# Designing a minibinder against a Galbibacter antitoxin domain

The target comes from a Galbibacter protein containing an antitoxin Xre/MbcA/ParS toxin-binding domain.

Target sequence: MNKELKELYLYGYKVFGDKTKFHLWLESKSSDLNGQTPASFLIKPYGIAILIGVLKKKEKNNQDIF

Starting 89-residue minibinder: PSELVLESLKKLVELVRGLKGIVDEEVVEKVATRFEEAIRKYSGAEEILEALKKTIKEDALPVVEHRGFGDLLLAVVDYIEKIAEAEAS

The predicted pose of the binder on its target:
Amino acid sequence: MNKELKELYLYGYKVFGDKTKFHLWLESKSSDLNGQTPASFLIKPYGIAILIGVLKKKEKNNQDIF
Amino acid sequence: PSELVLESLKKLVELVRGLKGIVDEEVVEKVATRFEEAIRKYSGAEEILEALKKTIKEDALPVVEHRGFGDLLLAVVDYIEKIAEAEAS
Repeated sequence: MNKELKELYLYGYKVFGDKTKFHLWLESKSSDLNGQTPASFLIKPYGIAILIGVLKKKEKNNQDIF
Repeated sequence: PSELVLESLKKLVELVRGLKGIVDEEVVEKVATRFEEAIRKYSGAEEILEALKKTIKEDALPVVEHRGFGDLLLAVVDYIEKIAEAEAS
């Protein structure tokens, strides 16, 4: 849990560029999670790995400028 | 509390302790310890969850550099509360 959780936080801060935006994403319902909050996944089996995957998809979509 | 609710509460304590290095260790350990005390002290899910919310309001939310920490914990507690409510219906 601790290693994956640290990875999630480092990657989340990178993707959102702001601690407040990352935490707001964690507590907000997400269509990528069928209306569930990312926070609810933090205590589910494989939930942190799923969240890291969601963030990687978001980073890929944000890299379309060049 | 039910086995599922109790397991979820234990996972929440693991989550809090997993935030060492991201959140100050003294704050993390204080919150984790008070969560464990509440889980052991009360037999009902409602009483436990209310005590966890009180701990978050007292020890996590007032710390400016940790404001996201408190909001995150409230979101997880709300999820566990929904589990407990669903089992009671």

The site is mostly helical, with hydrophobic target residues L5, Y9, L26, A39, L42 and I43 alongside polar N2, K6, H23 and E27. The binder faces it with helix 1, the following loop and helix 4. All structures and outcomes here are predicted, not measured.

Each step makes replacements in the template, the best design so far. Replaced residues are always the binder's.

## Helix 1 and the following loop

Step 1 is K20L, replacing a loop lysine that grazes target N2 and K6. Computed binding goes down sharply, and no reliable complex emerges. Such light contacts explain little, though leucine may suit this polar edge poorly.

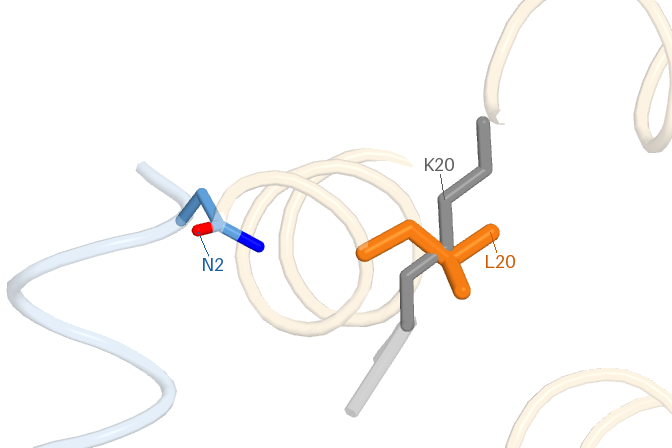
K20L overlaid on the earlier pose near target N2, with the old side chain gray, the new one orange and target residues blue. These views use one predicted model apiece and draw its polar contacts as dashes; only those that persist from model to model count as bonds in the text.

Step 2 pairs K11Y with L19I in helix 1, where K11 rests against target I43 and L19 against target L5 and Y9. The pair scores far below the template, with no dependable pose. Tyrosine's bulk or isoleucine's branching near the backbone could be responsible.

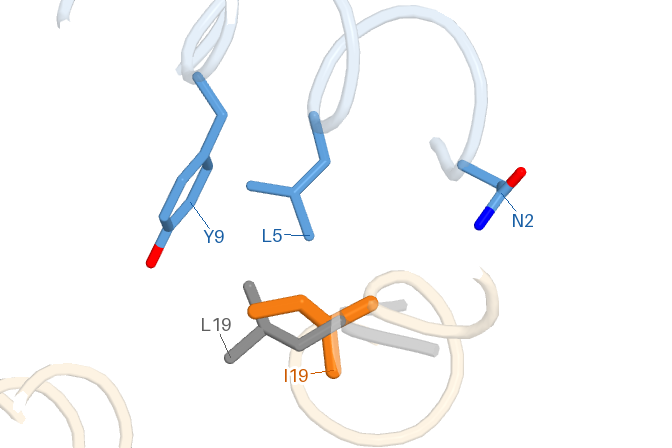
L19I with target N2, L5 and Y9.

Step 3, R17Y, replaces a helix 1 arginine with no lasting target contact. It is predicted to strengthen binding and joins the template. Y17 makes no lasting contact either, so any benefit is presumably indirect, perhaps through the binder's own structure.

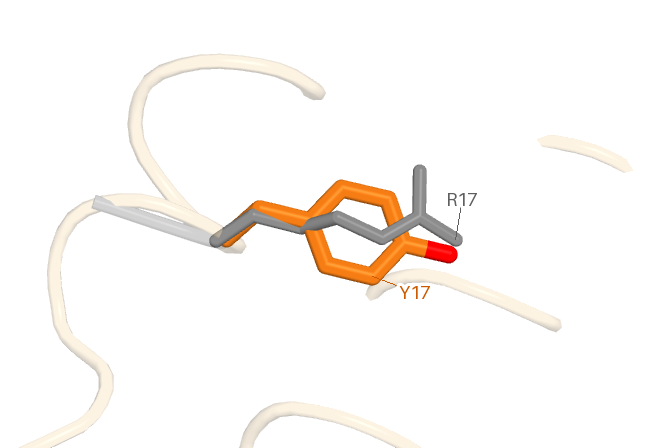
R17Y, with no target residue close enough to draw.

## The loop and the start of helix 4

Step 4 combines I22K, D71R and V76M. I22 lies against target L5, K6 and Y9, D71 sits near the like charge of target E27, and V76 meets target A39 and I43. The set is predicted to be severely damaging and yields no credible complex. Arginine could complement E27, but a charge at 22 or a longer chain at 76 may disrupt hydrophobic packing.

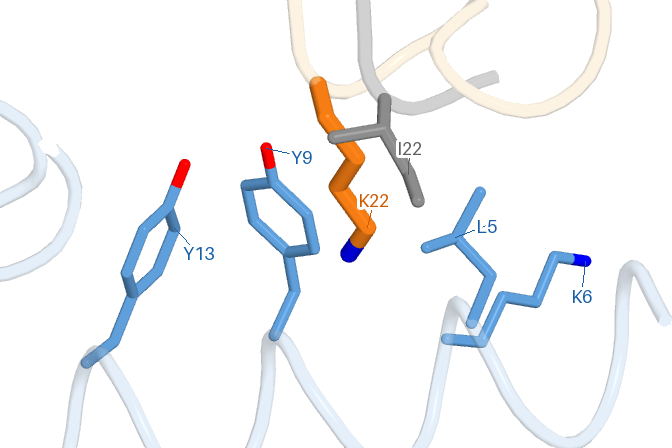
I22K with target L5, K6, Y9 and Y13.

Step 5 makes S8N, K20E and V28I. S8 brushes target I43, while K20 and V28 have no persistent contact in this template. The variant is far inferior by the score. N8 meets target I43, E20 forms a backbone hydrogen bond with target K6, and D71 touches target E27. However, I22 leaves target L5 and G68 loses its backbone hydrogen bond to target H23, suggesting an unfavorable shift.

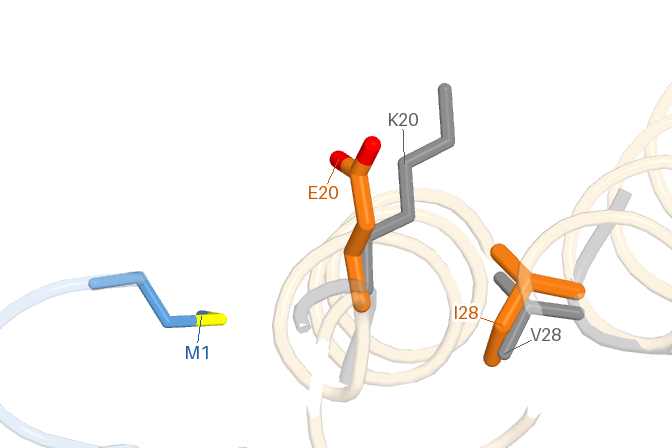
K20E and V28I, with target M1.

Step 6 brings G68S, F69W and L72Y to helix 4. G68 has that backbone bond to target H23, F69 skims the same histidine, and L72 nestles among target L26, A39 and L42. Computed binding falls steeply, leaving no trustworthy pose. Tyrosine may be too large for the leucine's place, though it is not tested alone.

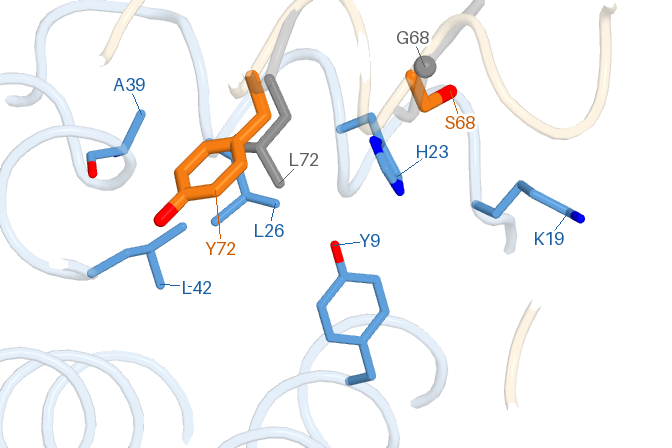
L72Y and G68S overlaid on the earlier pose, with target Y9, K19, H23, L26, A39 and L42.

Step 7 applies G68E and D71N to the glycine bonded to target H23 and the aspartate near target E27. The pair is predicted to be advantageous, and both are carried forward. E68 lies against target K19 and H23, forming a salt bridge with K19 and a hydrogen bond with target T20. N71 only grazes target E27, to which L72 gains a backbone hydrogen bond, while I22 loses target L5. Added contact and relief of charge repulsion may both contribute.

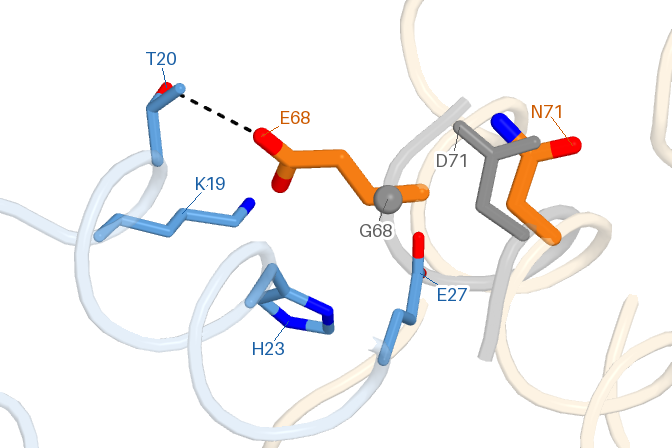
G68E and D71N with target K19, T20, H23 and E27.

## Along helix 4

Step 8 comprises V27L, N71D and Y79E. V27 has no regular target partner, N71 brushes target E27, and Y79 covers target S40, I43 and K44. The variant scores below the template. E79 retains only S40, and L72 loses target A39. The missing ring is a plausible cause, as is the acid restored near E27.

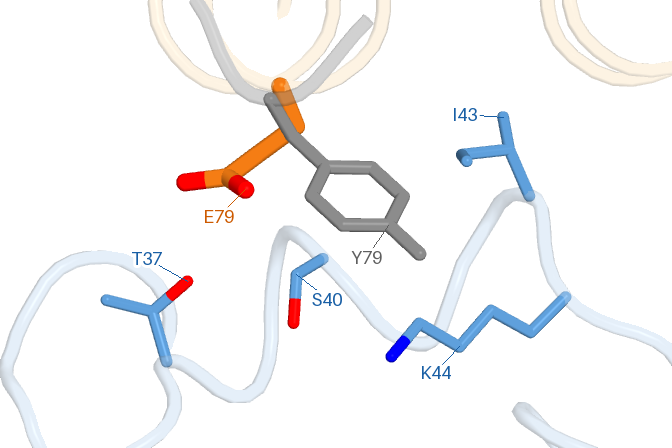
Y79E with target T37, S40, I43 and K44.

Step 9 introduces K20M, E68S and A75V. K20 and A75 lightly touch target K6 and A39 respectively, and E68 engages target K19, T20 and H23. The set is predicted to weaken binding greatly, with no reliable placement. Serine probably lacks glutamate's reach, but either other replacement could also matter.

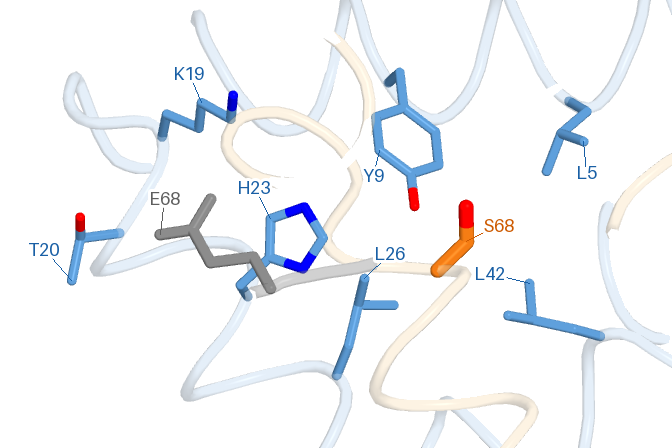
E68S overlaid on the earlier pose, with target L5, Y9, K19, T20, H23, L26 and L42.

## Helix 1 and the hydrophobic patch

Step 10, Y17R, restores the original arginine in place of a tyrosine with no sustained target contact. Computed binding drops heavily, and the pose becomes uncertain. This agrees with step 3 in favoring tyrosine, although contacts again offer no explanation.

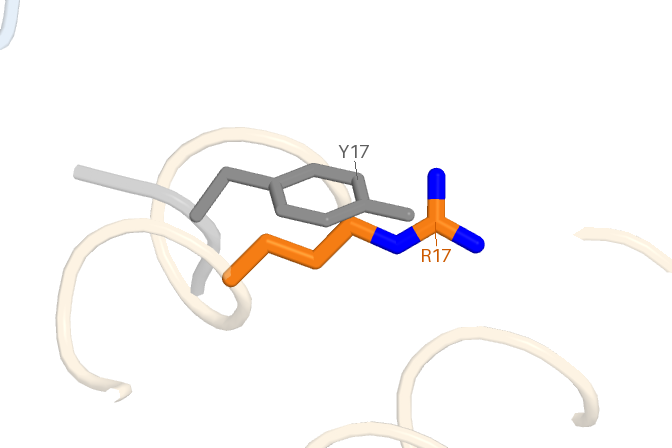
Y17R overlaid on the earlier pose, with no target residue near enough to draw.

Step 11 couples S2E, at a position without stable target contact, with L15G, where leucine presses against target L5 and L42. The result is far inferior by the score and has no convincing pose. Glycine is the likelier cause, since it removes a hydrophobic side chain and tends to destabilize helices.

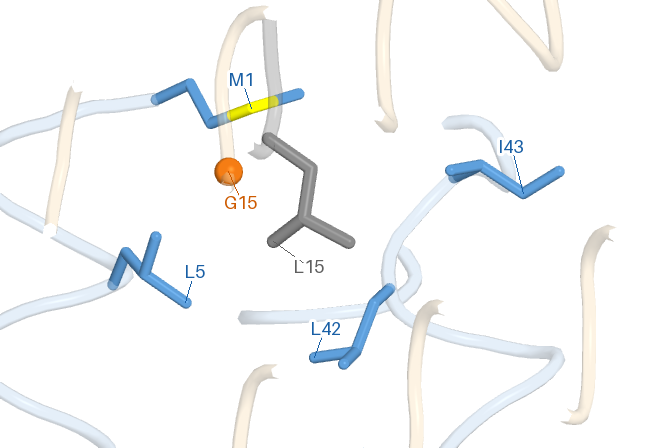
L15G overlaid on the earlier pose, with target M1, L5, L42 and I43.

Step 12 makes E14V, L15I and L72R. E14 touches target M1, and L15 meets target L5 and L42. L72 contacts target L26, A39 and L42, and bonds through the backbone to E27. The combination is predicted to be very damaging, and no dependable complex forms. Placing arginine among hydrophobic residues is probably costly.

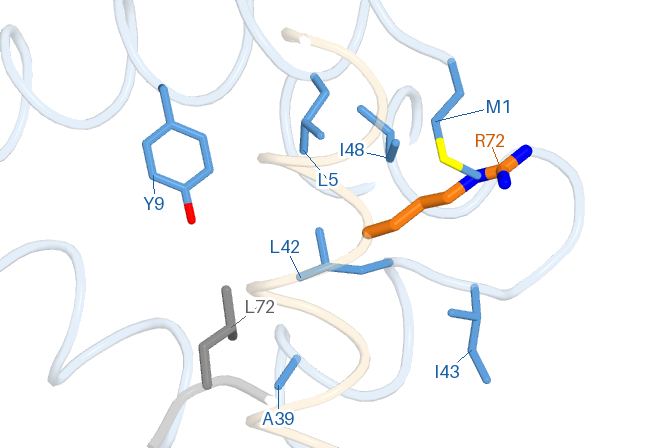
L72R overlaid on the earlier pose, with target M1, L5, Y9, A39, L42, I43 and I48.

Step 13 combines L15I, Y79M and I80F. L15 adjoins target L5 and L42, Y79 spans target S40, I43 and K44, and I80 meets I43. The variant scores far below the template, without a credible pose. All the new side chains are hydrophobic, which suggests that shape matters too.

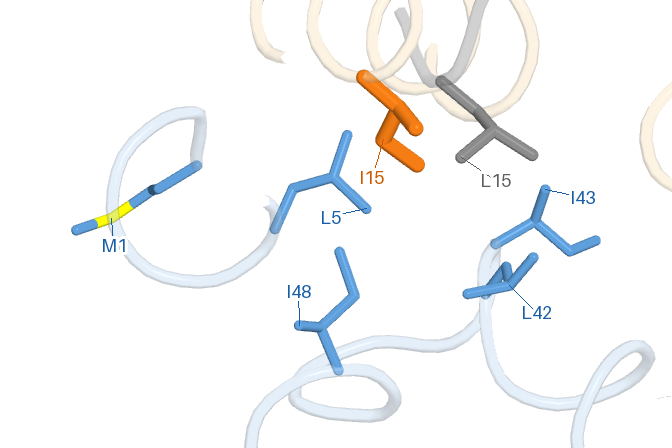
L15I with target M1, L5, L42, I43 and I48.

Step 14 is K11F, replacing the lysine against target I43. It is predicted to weaken binding. F11 still meets I43, while E68 loses its salt bridge to target K19. The ring appears to add no useful contact and may nudge the binder's position.

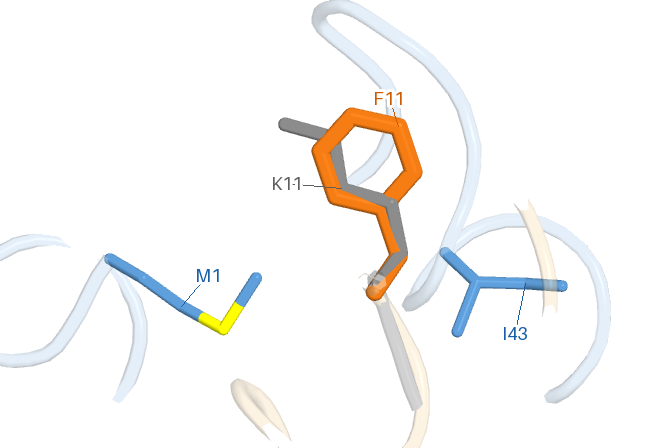
K11F with target M1 and I43.

Step 15 brings L19F, G44S and F69W. L19 lies against target L5 and Y9, and neither G44 nor F69 holds a target contact in this template. Computed binding goes up, and all three enter the template. F19 keeps L5 and Y9, W69 skims target H23, and S44 stays clear. L15 gains target M1 and I43, and G18 forms a backbone hydrogen bond to target N2, although the E14 contact with M1 and the E68 salt bridge are lost. The larger F19 may seat helix 1 better, but its share is not isolated.

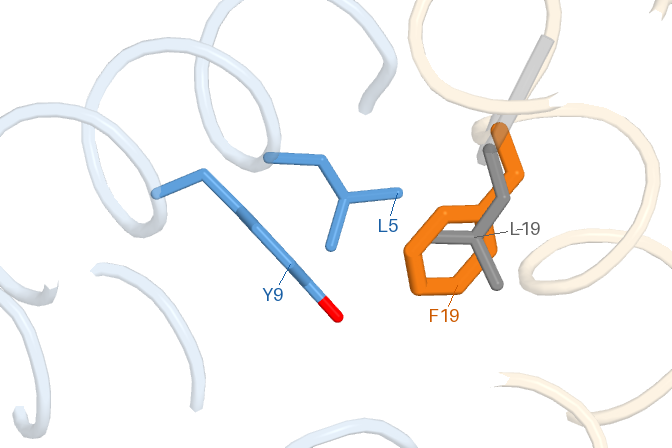
L19F with target L5 and Y9.

## The polar edges and nearby packing

Step 16, E68M, replaces a glutamate that touches and hydrogen-bonds to target T20 and H23. It is predicted to be tolerated, scoring about level, and the template keeps E68. M68 contacts target K19, T20 and H23 and retains the backbone bond to H23, while E14 regains target M1. Length may therefore count for more than charge here.

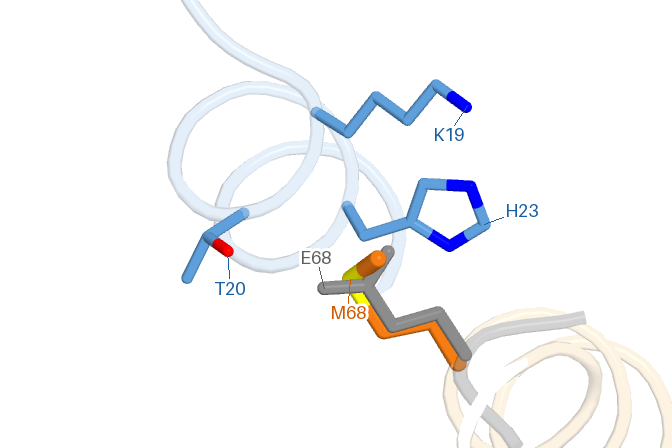
E68M with target K19, T20 and H23.

Step 17 makes K11Y, G21S and L72M. K11 meets target I43, and G21 grazes target K6. L72 contacts target H23, L26, A39 and L42, with a backbone bond to E27. Computed binding goes down markedly. Y11 keeps I43 and S21 hydrogen-bonds to target N2 and K6, but M72 retains only L42 and K20 loses its backbone bond to N2. The new polar contacts seemingly cannot offset the lost packing.

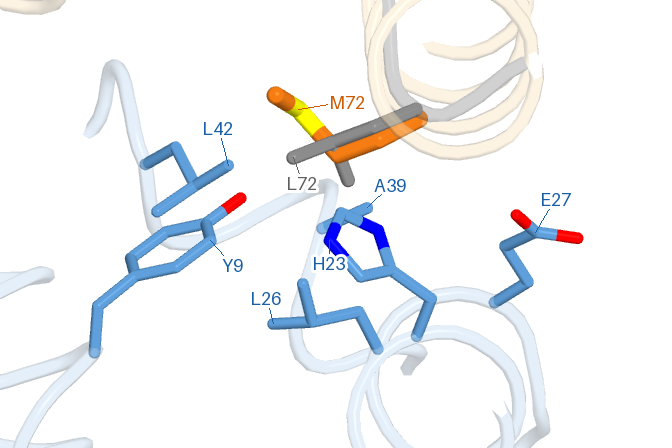
L72M with target Y9, H23, L26, E27, A39 and L42.

Step 18 pairs G18T with I80F. G18 has the backbone bond to target N2, and I80 rests on target I43. The pair is far inferior by the score, with no reliable pose. Either larger side chain could crowd the interface.

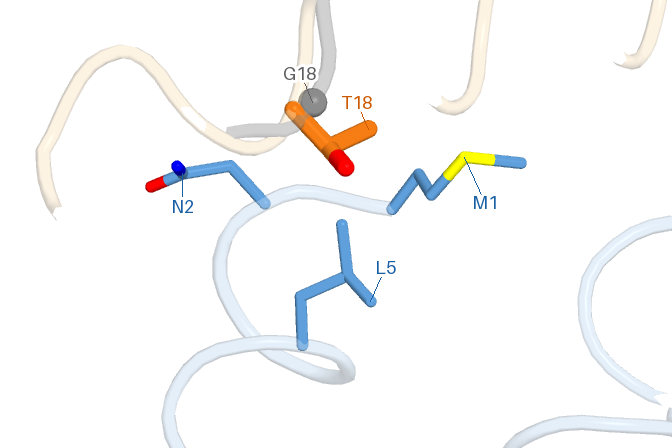
G18T overlaid on the earlier pose, with target M1, N2 and L5.

Step 19 is K20S, at a lysine now hydrogen-bonded through the backbone to target N2. Computed binding is essentially unchanged, and the template keeps K20. S20 preserves the bond, suggesting that the long, charged side chain is dispensable here.

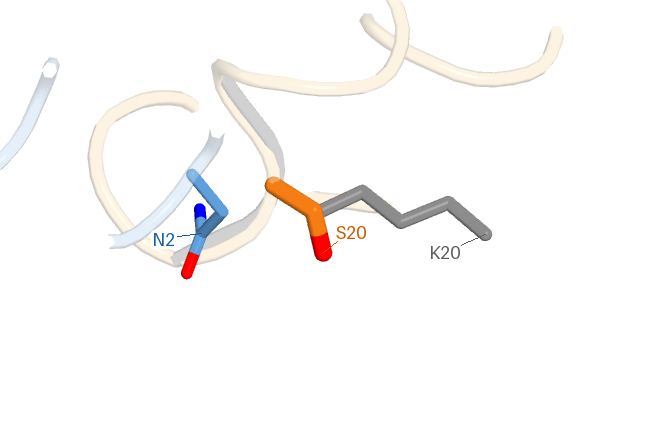
K20S with target N2.

## What the target wants

The best design is the template from step 15, carrying R17Y, L19F, G44S, G68E, F69W and D71N. It scores far above the start, and its interface is predicted with confidence.

Final sequence: PSELVLESLKKLVELVYGFKGIVDEEVVEKVATRFEEAIRKYSSAEEILEALKKTIKEDALPVVEHREWGNLLLAVVDYIEKIAEAEAS

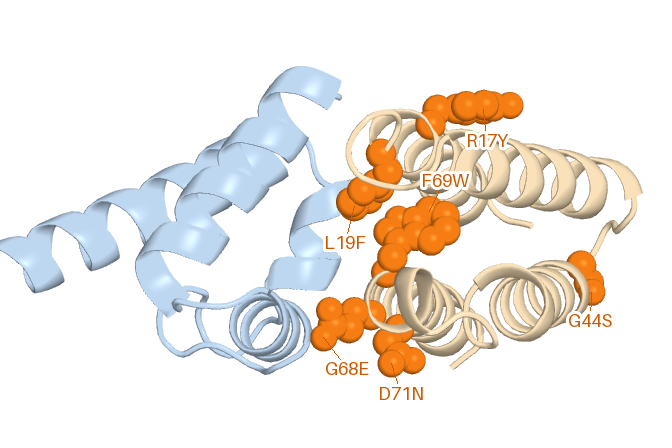
The final complex, with the target pale blue, the binder pale orange and side chains that differ from the start as orange spheres.

The predictions favor closely fitted hydrophobic side chains. Binder L15, F19 and I22 together cover target L5 and Y9, with L15 also reaching L42 and I43. Binder L72 sits among target H23, L26, A39 and L42, while V76, Y79 and I80 gather around target I43. Every variant that alters 15, 22, 72, 76, 79 or 80 scores lower, though always with other replacements present.

At the edges, the predictions favor a long side chain at binder 68, glutamate or methionine, against target T20 and H23, and tentatively a neutral residue at 71 near target E27. Binder G18 and K20 hold target N2 through backbone hydrogen bonds, and serine also serves at 20. Tyrosine is preferred to arginine at 17 despite lacking direct contact.

The predictions argue against an aromatic ring at 11 and leucine at 20. Less certainly, they discourage enlarging G18, reshaping L15 or L72, and putting charges into the hydrophobic patch.